Notebook: an antibody Fv against a cupredoxin-like domain

This site poses a mixed chemical problem. A methionine-rich loop offers greasy, flexible surface beside a histidine and a cysteine, while glutamates, lysines and small polar residues lie close around it. A binder has to bury the methionines and still satisfy the charged and polar groups. The target is the EfeO-type cupredoxin-like domain-containing protein from an Eisenbacteria bacterium, and cupredoxin folds are best known for holding copper.

Target sequence: MRTRKWLGYGLMAAIAVLPLVACNRTHSNQTAGGEVHVDVTDKGFEPADVIIPAAQPVTLVMTRKTDQTCAKSVEFASLQKSYPLPLNQPIRIELPASQKGVLSYECGMHMLTGRVIVQ

Starting binder, heavy and light variable domains: VH: EVQLLESGGGLVQPGGSLRLSCAASGFTFSSYWMMWVRQAPGKGLEWVSSISRVGLLTFYADTVKGRFTISRDNSKNTLYLQMNSLRAEDTAVYYCARLAEVGSSAIDYWGQGTLVTVSS VL: QSALTQPASVSGSPGQSITISCTGTSSDAGGFIGVSWYQQHPGKAPKLMIYDVSKRPSGVSNRFSGSKSGNTASLTISGLQAEDEADYYCSSADSNDNFVFGTGTKVTVL

The predicted pose of the binder on its target:
Amino acid sequence: MRTRKWLGYGLMAAIAVLPLVACNRTHSNQTAGGEVHVDVTDKGFEPADVIIPAAQPVTLVMTRKTDQTCAKSVEFASLQKSYPLPLNQPIRIELPASQKGVLSYECGMHMLTGRVIVQ
Amino acid sequence: EVQLLESGGGLVQPGGSLRLSCAASGFTFSSYWMMWVRQAPGKGLEWVSSISRVGLLTFYADTVKGRFTISRDNSKNTLYLQMNSLRAEDTAVYYCARLAEVGSSAIDYWGQGTLVTVSS
Amino acid sequence: QSALTQPASVSGSPGQSITISCTGTSSDAGGFIGVSWYQQHPGKAPKLMIYDVSKRPSGVSNRFSGSKSGNTASLTISGLQAEDEADYYCSSADSNDNFVFGTGTKVTVL
Repeated sequence: MRTRKWLGYGLMAAIAVLPLVACNRTHSNQTAGGEVHVDVTDKGFEPADVIIPAAQPVTLVMTRKTDQTCAKSVEFASLQKSYPLPLNQPIRIELPASQKGVLSYECGMHMLTGRVIVQ
Repeated sequence: EVQLLESGGGLVQPGGSLRLSCAASGFTFSSYWMMWVRQAPGKGLEWVSSISRVGLLTFYADTVKGRFTISRDNSKNTLYLQMNSLRAEDTAVYYCARLAEVGSSAIDYWGQGTLVTVSS
Repeated sequence: QSALTQPASVSGSPGQSITISCTGTSSDAGGFIGVSWYQQHPGKAPKLMIYDVSKRPSGVSNRFSGSKSGNTASLTISGLQAEDEADYYCSSADSNDNFVFGTGTKVTVL
């Protein structure tokens, strides 16, 4: 005859105190899934600063929403790369896993600067 | 001290070619956007061309597109303007110009200019 | 490229204030950002006097000031002096990344 004996209170007490991600509220939002989004508007790059984690690849998705901007193209001088930003077309920029620091990008004539802050 | 020194100007016949150079010193050349600006005798300033810090973005006035090519060699601290199919209306003093590093479209330093004369 | 409109000349007496206007067209409205002003004496290269509408570079007299309202930027020279006699150009970038100068203004000190 079977007797079932539960001694089930083992070890549910484990571990679950993970301090979750401490985002810096003064910087732009990160999105789950390794993408961050920047729009080009009449006010410039929105957000002007994006934060990504070090050592992880991230896709920067840039979309120009206006003709009233110098940001028809951008240059990442430290990467020696540039990208056209056609109106209302998302442009995907693959950022490889990077060390901590700041990647700056700019439009022509120095009028607008954006930053990718790697923490 | 920031210095911009243009060279390569001179007299050329219509349809001819010239290459202008601008030797830069006193600053980190590769950190700046650069321009060519011209001024016909007795006339106003006219923007000709701009080039980004590492040379991946170039821009041209409509009056020179297809005829002029801006370039730079950051290892030599030198800006260039290749001018082809020259016309009488290209006669001007050509200035080398540095765009300010702050987020504005301001020219903070100018060379003394080099004269290009296009005449038969 | 479309030039920004400036008056051909402006004059004033020593000690007076003068104002030079710089007007973009509606077709240039998206490019009329970050207005700069340059002074040019005869036979010399231009010199930056004002950038980003109203900011002065180091070494430029506070007698020079800039402002903007709508499509019109203004350069004001207060306490006019003989050495202010020169040509003055405004500049901006347009929405196609073209750099644009104004038509130029000759300032005469009477």

Residues are numbered sequentially along each chain. Everything below, structures and outcomes alike, is computed; no assay has tested any of it.

On the target, Glu75, Glu106, Lys72 and Lys81 carry charge, and Met109 and Met111 supply the greasy surface, with His110 between them. In the starting model the heavy chain covers the glutamates and much of the methionine loop, while the light chain reaches Cys70, Lys72 and both methionines. Each trial is compared with the parent, the best design so far.

Trial 1. The change is heavy p.Ser52Asn, in CDR-H2. It is predicted to diminish binding severely, and the parent stays. In the parent, Ser52 hydrogen-bonds to target Glu75. Asn52 cannot be placed reliably, so no replacement contact can be read. Asparagine is also polar, so its greater bulk is the likelier problem, though that is an inference.

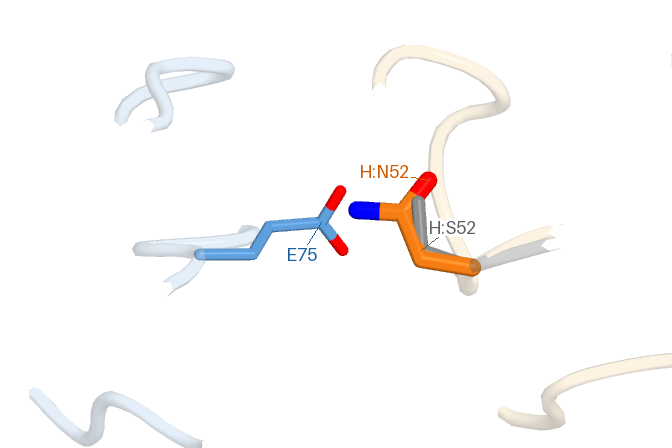
Heavy p.Ser52Asn laid onto the earlier design's pose, with the old side chain gray, the new one orange and target Glu75 blue. Dashes in these pictures mark polar contacts in a single prediction; only those that persist from model to model count as bonds in the text.

Trial 2. Two changes come together: heavy p.Leu56Val in CDR-H2 + light p.Asp97Thr in CDR-L3. The pair is strongly disfavored by the calculation, and the parent is kept. Heavy Leu56 had packed against target Gln80, Lys81 and Ser82, and light Asp97 against target Cys70. Neither new residue has a dependable position. Valine's shorter side chain may cover the Gln80 to Ser82 strand less well, but the pair cannot show which change does the harm.

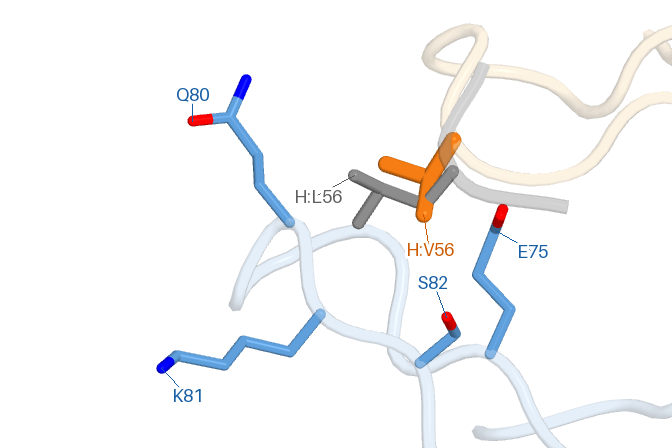
Heavy p.Leu56Val beside target Glu75, Gln80, Lys81 and Ser82.

Trial 3. The changes are heavy p.Ser52Thr + light p.Asn96Glu, in CDR-H2 and CDR-L3. This is a much poorer predicted binder, so the parent is unchanged. Ser52 again starts with its hydrogen bond to target Glu75, while light Asn96 only grazes target Lys72. Neither replacement is modelled with confidence. Threonine keeps the hydroxyl but adds a methyl, which would fit a tight space around position 52; the glutamate, however, could equally be to blame.

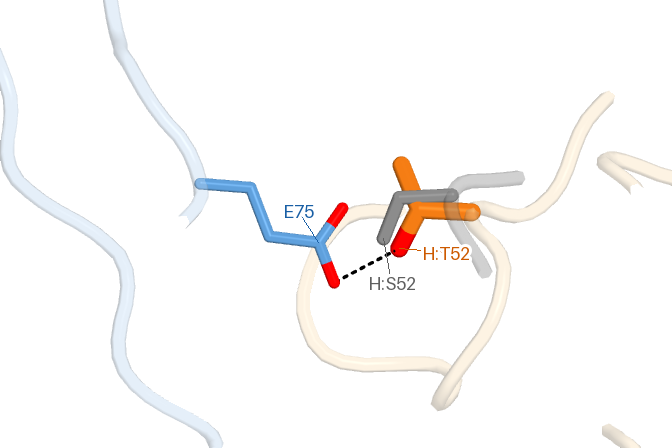
Heavy p.Ser52Thr beside target Glu75.

Trial 4. The single change is light p.Asp97Asn, in CDR-L3. It is predicted to boost binding and becomes the new parent. Asp97 had only packed on target Cys70; Asn97 keeps that packing and adds a side-chain hydrogen bond to the Cys70 backbone. Swapping a charged carboxylate for a neutral amide probably suits this backbone contact better. On the heavy chain, Ser50 now packs on target Met109 and Ser105 hydrogen-bonds to that residue's backbone, while Ser105 gives up its packing on Met111 and Leu57 its packing on Ser73 and Ser82.

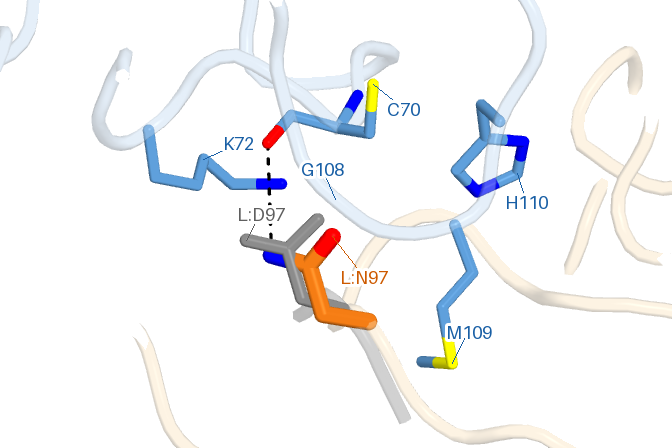
Light p.Asp97Asn with target Cys70, Lys72, Gly108, Met109 and His110.

Trial 5. The change is light p.Asn97Trp, at the same CDR-L3 position. It is predicted to be highly deleterious, and Asn97 stays in the parent. The parent's asparagine both packs on target Cys70 and hydrogen-bonds to its backbone. Trp97 has no trustworthy placement. The likely reason is size: a large aromatic ring replaces a compact side chain that already sits against the target.

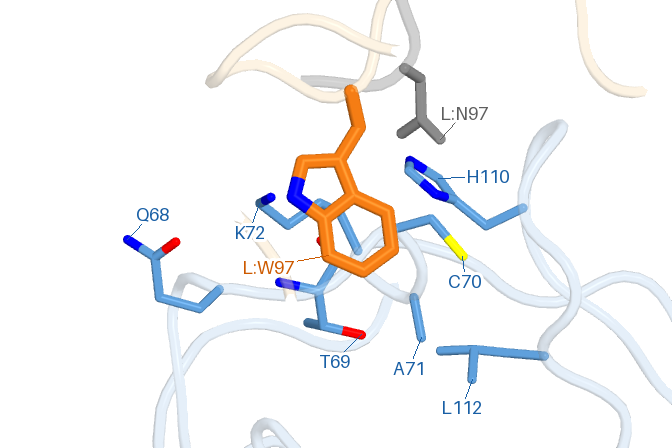
Light p.Asn97Trp laid onto the earlier design's pose, with target Gln68, Thr69, Cys70, Ala71, Lys72, His110 and Leu112.

Trial 6. Two changes are made: heavy p.Leu56Gly + light p.Ser95Glu, in CDR-H2 and CDR-L3. Predicted binding falls steeply, and the parent stands. Gly56 keeps the backbone hydrogen bond to target Glu75 and gains one to Ser82, but the leucine's packing on Gln80, Lys81 and Ser82 is gone. Glu95 keeps its backbone hydrogen bond to target Lys72 yet loses packing on Gln68, and its charge forms no salt bridge. The whole pose shifts, and heavy Ser105 loses its hydrogen bonds to Met109. Lost greasy cover at position 56 is a plausible cause, not an isolated one.

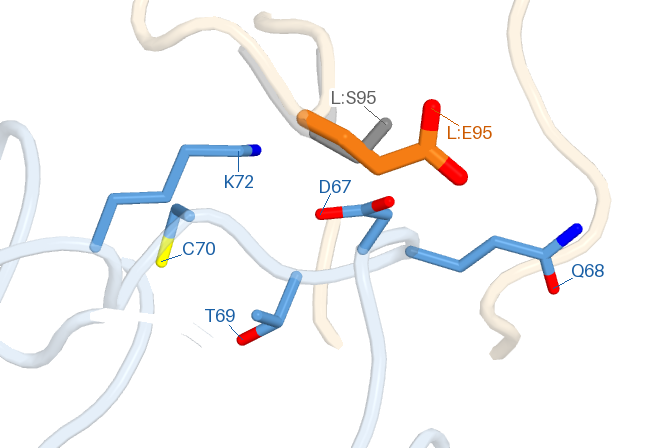
Light p.Ser95Glu, with the old binder laid onto the new pose, near target Asp67, Gln68, Thr69, Cys70 and Lys72.

Trial 7. The changes are heavy p.Gly55Arg + light p.Asp52Thr, in CDR-H2 and CDR-L2. The calculation disfavors them heavily, and neither is carried forward. Gly55 lies at the edge of target Glu75, and light Asp52 has no lasting contact with the target. Arg55 and Thr52 find none either, even with an acidic residue near the arginine. Elsewhere, heavy Ser105 loses its backbone hydrogen bond with Met109, while heavy Trp47 and Glu101 gain contacts to Met109 and His110. These contacts do not account for so large a drop.

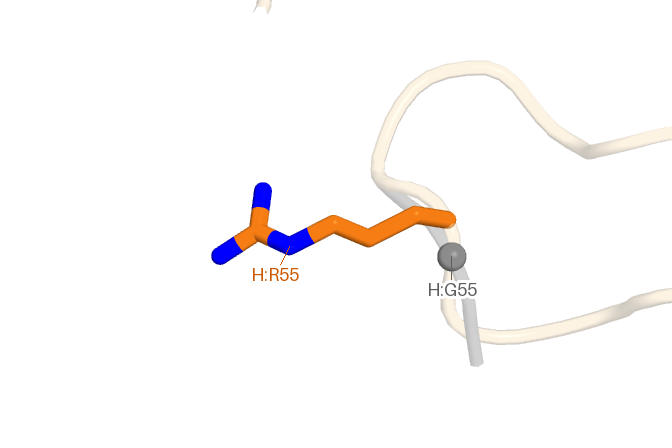
Heavy p.Gly55Arg, with no target residue close enough to be drawn.

Trial 8. Two changes are paired: heavy p.Ser105Pro in CDR-H3 + light p.Ser95Arg in CDR-L3. The pair is a better predicted binder, and both changes enter the parent. Pro105 gives up the serine's hydrogen bonds to target Met109 and only skims Met109 and Met111. Arg95 packs on target Thr69 as well as Gln68 and keeps the backbone hydrogen bond to Lys72. Heavy Leu99 also packs on His110, and heavy Glu101 hydrogen-bonds to it. Proline's rigidity may help settle the loop, but the gain cannot be divided between the two changes.

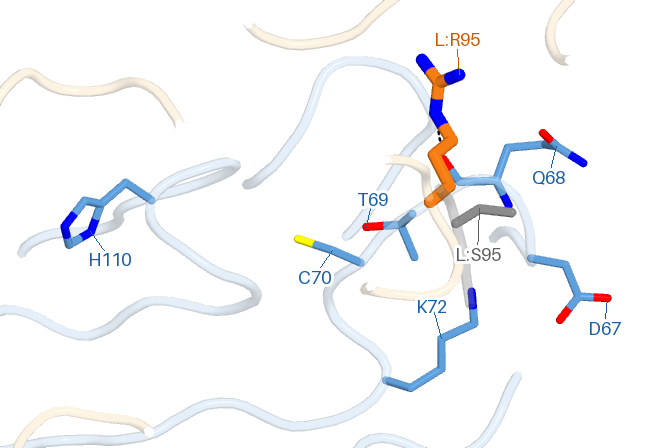
Light p.Ser95Arg with target Asp67, Gln68, Thr69, Cys70, Lys72 and His110.

Trial 9. The changes are heavy p.Ser50Tyr + heavy p.Pro105Phe, in CDR-H2 and CDR-H3. Together they are predicted to diminish binding, so Ser50 and Pro105 remain. Tyr50 still packs on target Met109, and Phe105 packs on Met109 and Met111 more firmly than proline did. The price appears elsewhere: heavy Leu99 and Glu101 lose their contacts with His110, and light Ile33 leaves Met111. Two added aromatic rings may displace these neighbors.

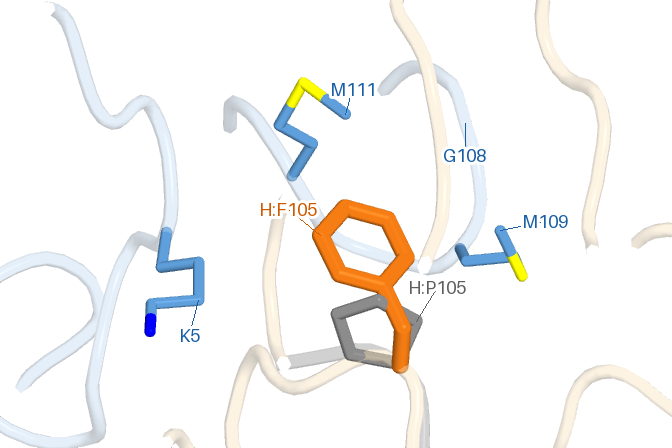
Heavy p.Pro105Phe, with the old binder laid onto the new pose, near target Lys5, Gly108, Met109 and Met111.

Trial 10. Here heavy p.Leu99Ile + heavy p.Pro105Arg are made together, both in CDR-H3. The result is a poorer predicted binder, and the parent holds. Ile99 keeps its packing on target Met109 but not on His110. Arg105 lies along Met109 and Met111, a greasy pair that offers its charge no partner, which may be part of the cost. Heavy Arg53 gains a hydrogen bond to His110, while heavy Trp33 and Glu101 lose their contacts there and Ser50 leaves Met109.

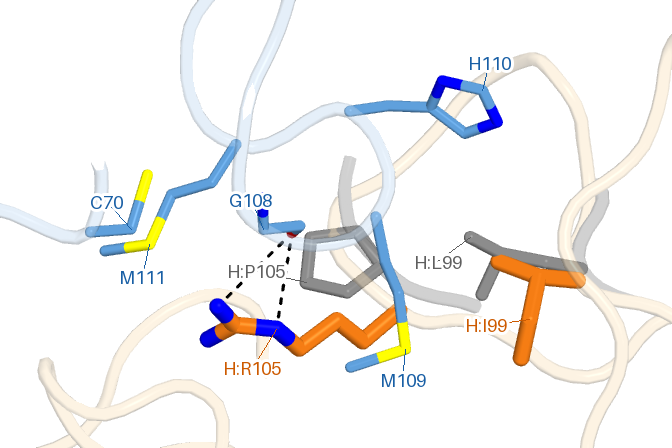
Heavy p.Leu99Ile + p.Pro105Arg with target Cys70, Gly108, Met109, His110 and Met111.

Trial 11. The change is heavy p.Tyr32Asn, in CDR-H1. It is predicted to be neutral, and the parent keeps Tyr32. Neither the tyrosine nor the asparagine holds a steady contact with the target, which fits the lack of effect.

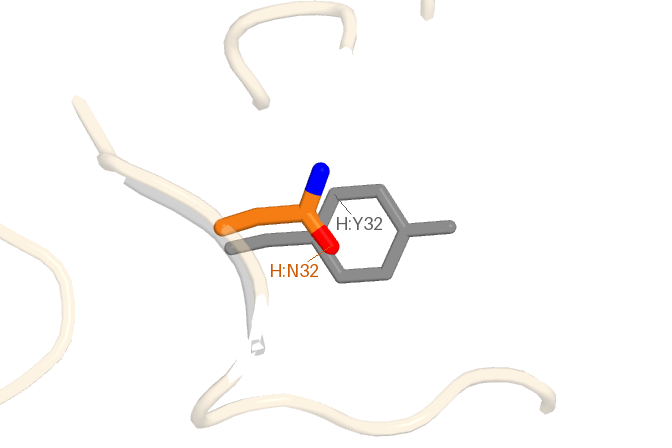
Heavy p.Tyr32Asn, with no target residue close enough to be drawn.

Trial 12. The changes are heavy p.Leu57His + heavy p.Leu99Tyr, in CDR-H2 and CDR-H3. Binding is predicted to suffer badly, and both leucines stay. Leu57 packs on target Glu75, and Leu99 on Met109 and His110. Neither His57 nor Tyr99 can be positioned with confidence. Both replacements are more polar than leucine and carry rings, a poor match for greasy contacts, but the two effects are not separated.

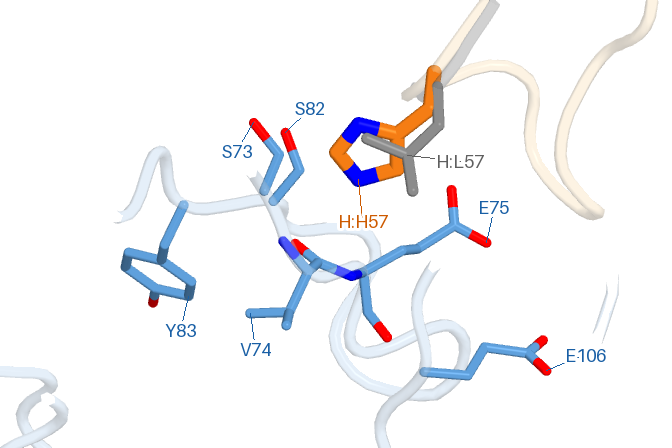
Heavy p.Leu57His laid onto the earlier design's pose, with target Ser73, Val74, Glu75, Ser82, Tyr83 and Glu106.

Trial 13. Two changes are combined: heavy p.Leu99Ile in CDR-H3 + light p.Arg95Ser in CDR-L3. The calculation favors the pair, and both join the parent, returning light position 95 to its starting serine. Ile99 keeps leucine's packing on target Met109 and His110. Ser95 still packs on Gln68 and Thr69, keeps the backbone hydrogen bond to Lys72, and adds a side-chain hydrogen bond to the Asp67 backbone. Heavy Trp33 and Arg53 gain contacts around His110, while heavy Met35 and Ser50 leave Met109 and Glu101 loses its hydrogen bond to His110. The small hydroxyl probably suits the Asp67 backbone, though the improvement belongs to the pair.

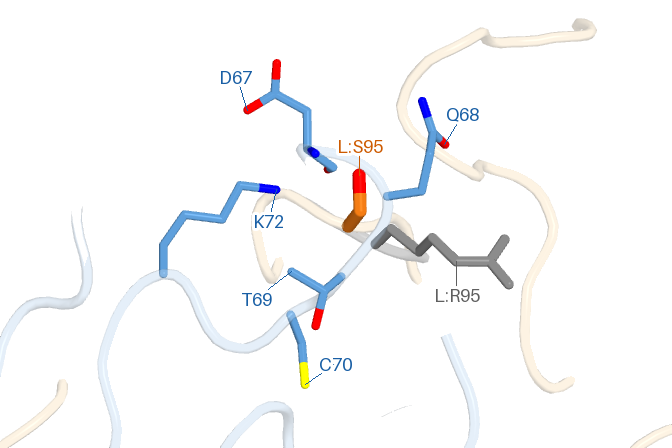
Light p.Arg95Ser with target Asp67, Gln68, Thr69, Cys70 and Lys72.

Trial 14. The changes are heavy p.Leu57Gln + light p.Asp52Glu, in CDR-H2 and CDR-L2. They are predicted to be deleterious, and the parent is retained. Leu57 packs across target Ser73, Val74, Glu75 and Ser82; Gln57 trades that for one hydrogen bond to Ser73. Heavy Trp33 also loses contacts with Cys107, Gly108 and His110. Light residue 52 touches nothing steadily in either form, so lost greasy packing at position 57 is the more likely cause.

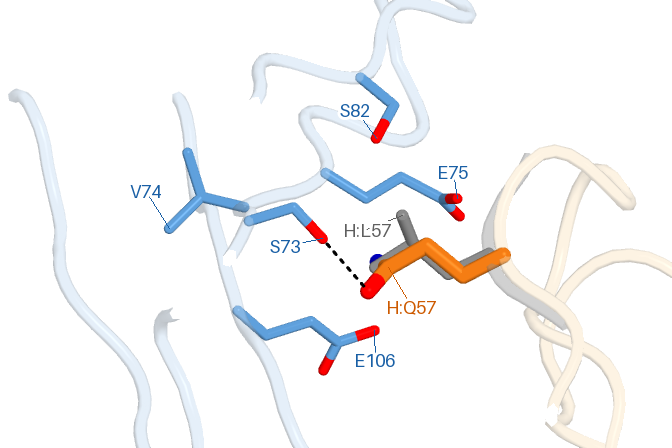
Heavy p.Leu57Gln with target Ser73, Val74, Glu75, Ser82 and Glu106.

The best design overall is the parent from Trial 13. It differs from the start by heavy p.Leu99Ile + heavy p.Ser105Pro + light p.Asp97Asn, and is predicted to bind far better.

Final binder, heavy and light variable domains: VH: EVQLLESGGGLVQPGGSLRLSCAASGFTFSSYWMMWVRQAPGKGLEWVSSISRVGLLTFYADTVKGRFTISRDNSKNTLYLQMNSLRAEDTAVYYCARIAEVGSPAIDYWGQGTLVTVSS VL: QSALTQPASVSGSPGQSITISCTGTSSDAGGFIGVSWYQQHPGKAPKLMIYDVSKRPSGVSNRFSGSKSGNTASLTISGLQAEDEADYYCSSADSNNNFVFGTGTKVTVL

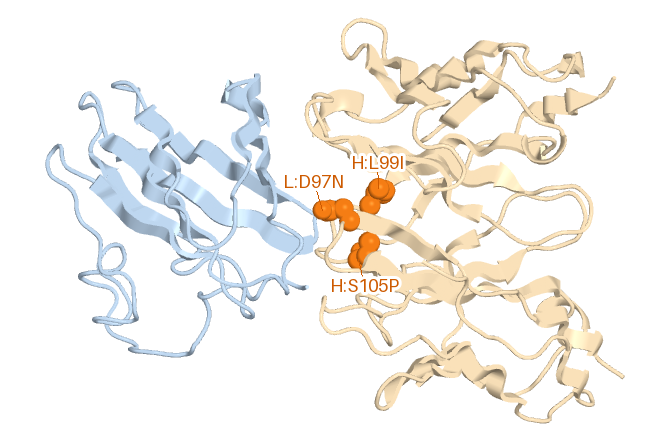
The whole final complex, with the target pale blue, the binder pale orange and the side chains that differ from the start shown as orange spheres.

What the predictions favor for this target is a heavy chain that grips the glutamates and a compact light-chain loop. Heavy Arg53 pairs with target Glu106, and heavy Trp33 covers the loop from Cys107 to His110; neither was varied. Heavy position 52 favors a small serine facing Glu75: asparagine alone fares far worse, and threonine does so in a pair. Heavy positions 56 and 57 appear to need leucine's greasy bulk, since every replacement tried there lost ground, though always alongside another change.

Around the methionines, heavy position 99 seems to want a branched aliphatic side chain. Isoleucine appears in one improved pair and one poorer pair, and tyrosine in a much poorer one. Heavy position 105 leans toward proline over phenylalanine or arginine, again only from pairs. On the light chain, position 97 has the clearest lesson: a neutral asparagine beats aspartate, and tryptophan is to be avoided. Serine at position 95 looks suitable, glutamate looks risky, and arginine is unresolved. Heavy position 32, away from the contacts, tolerates change.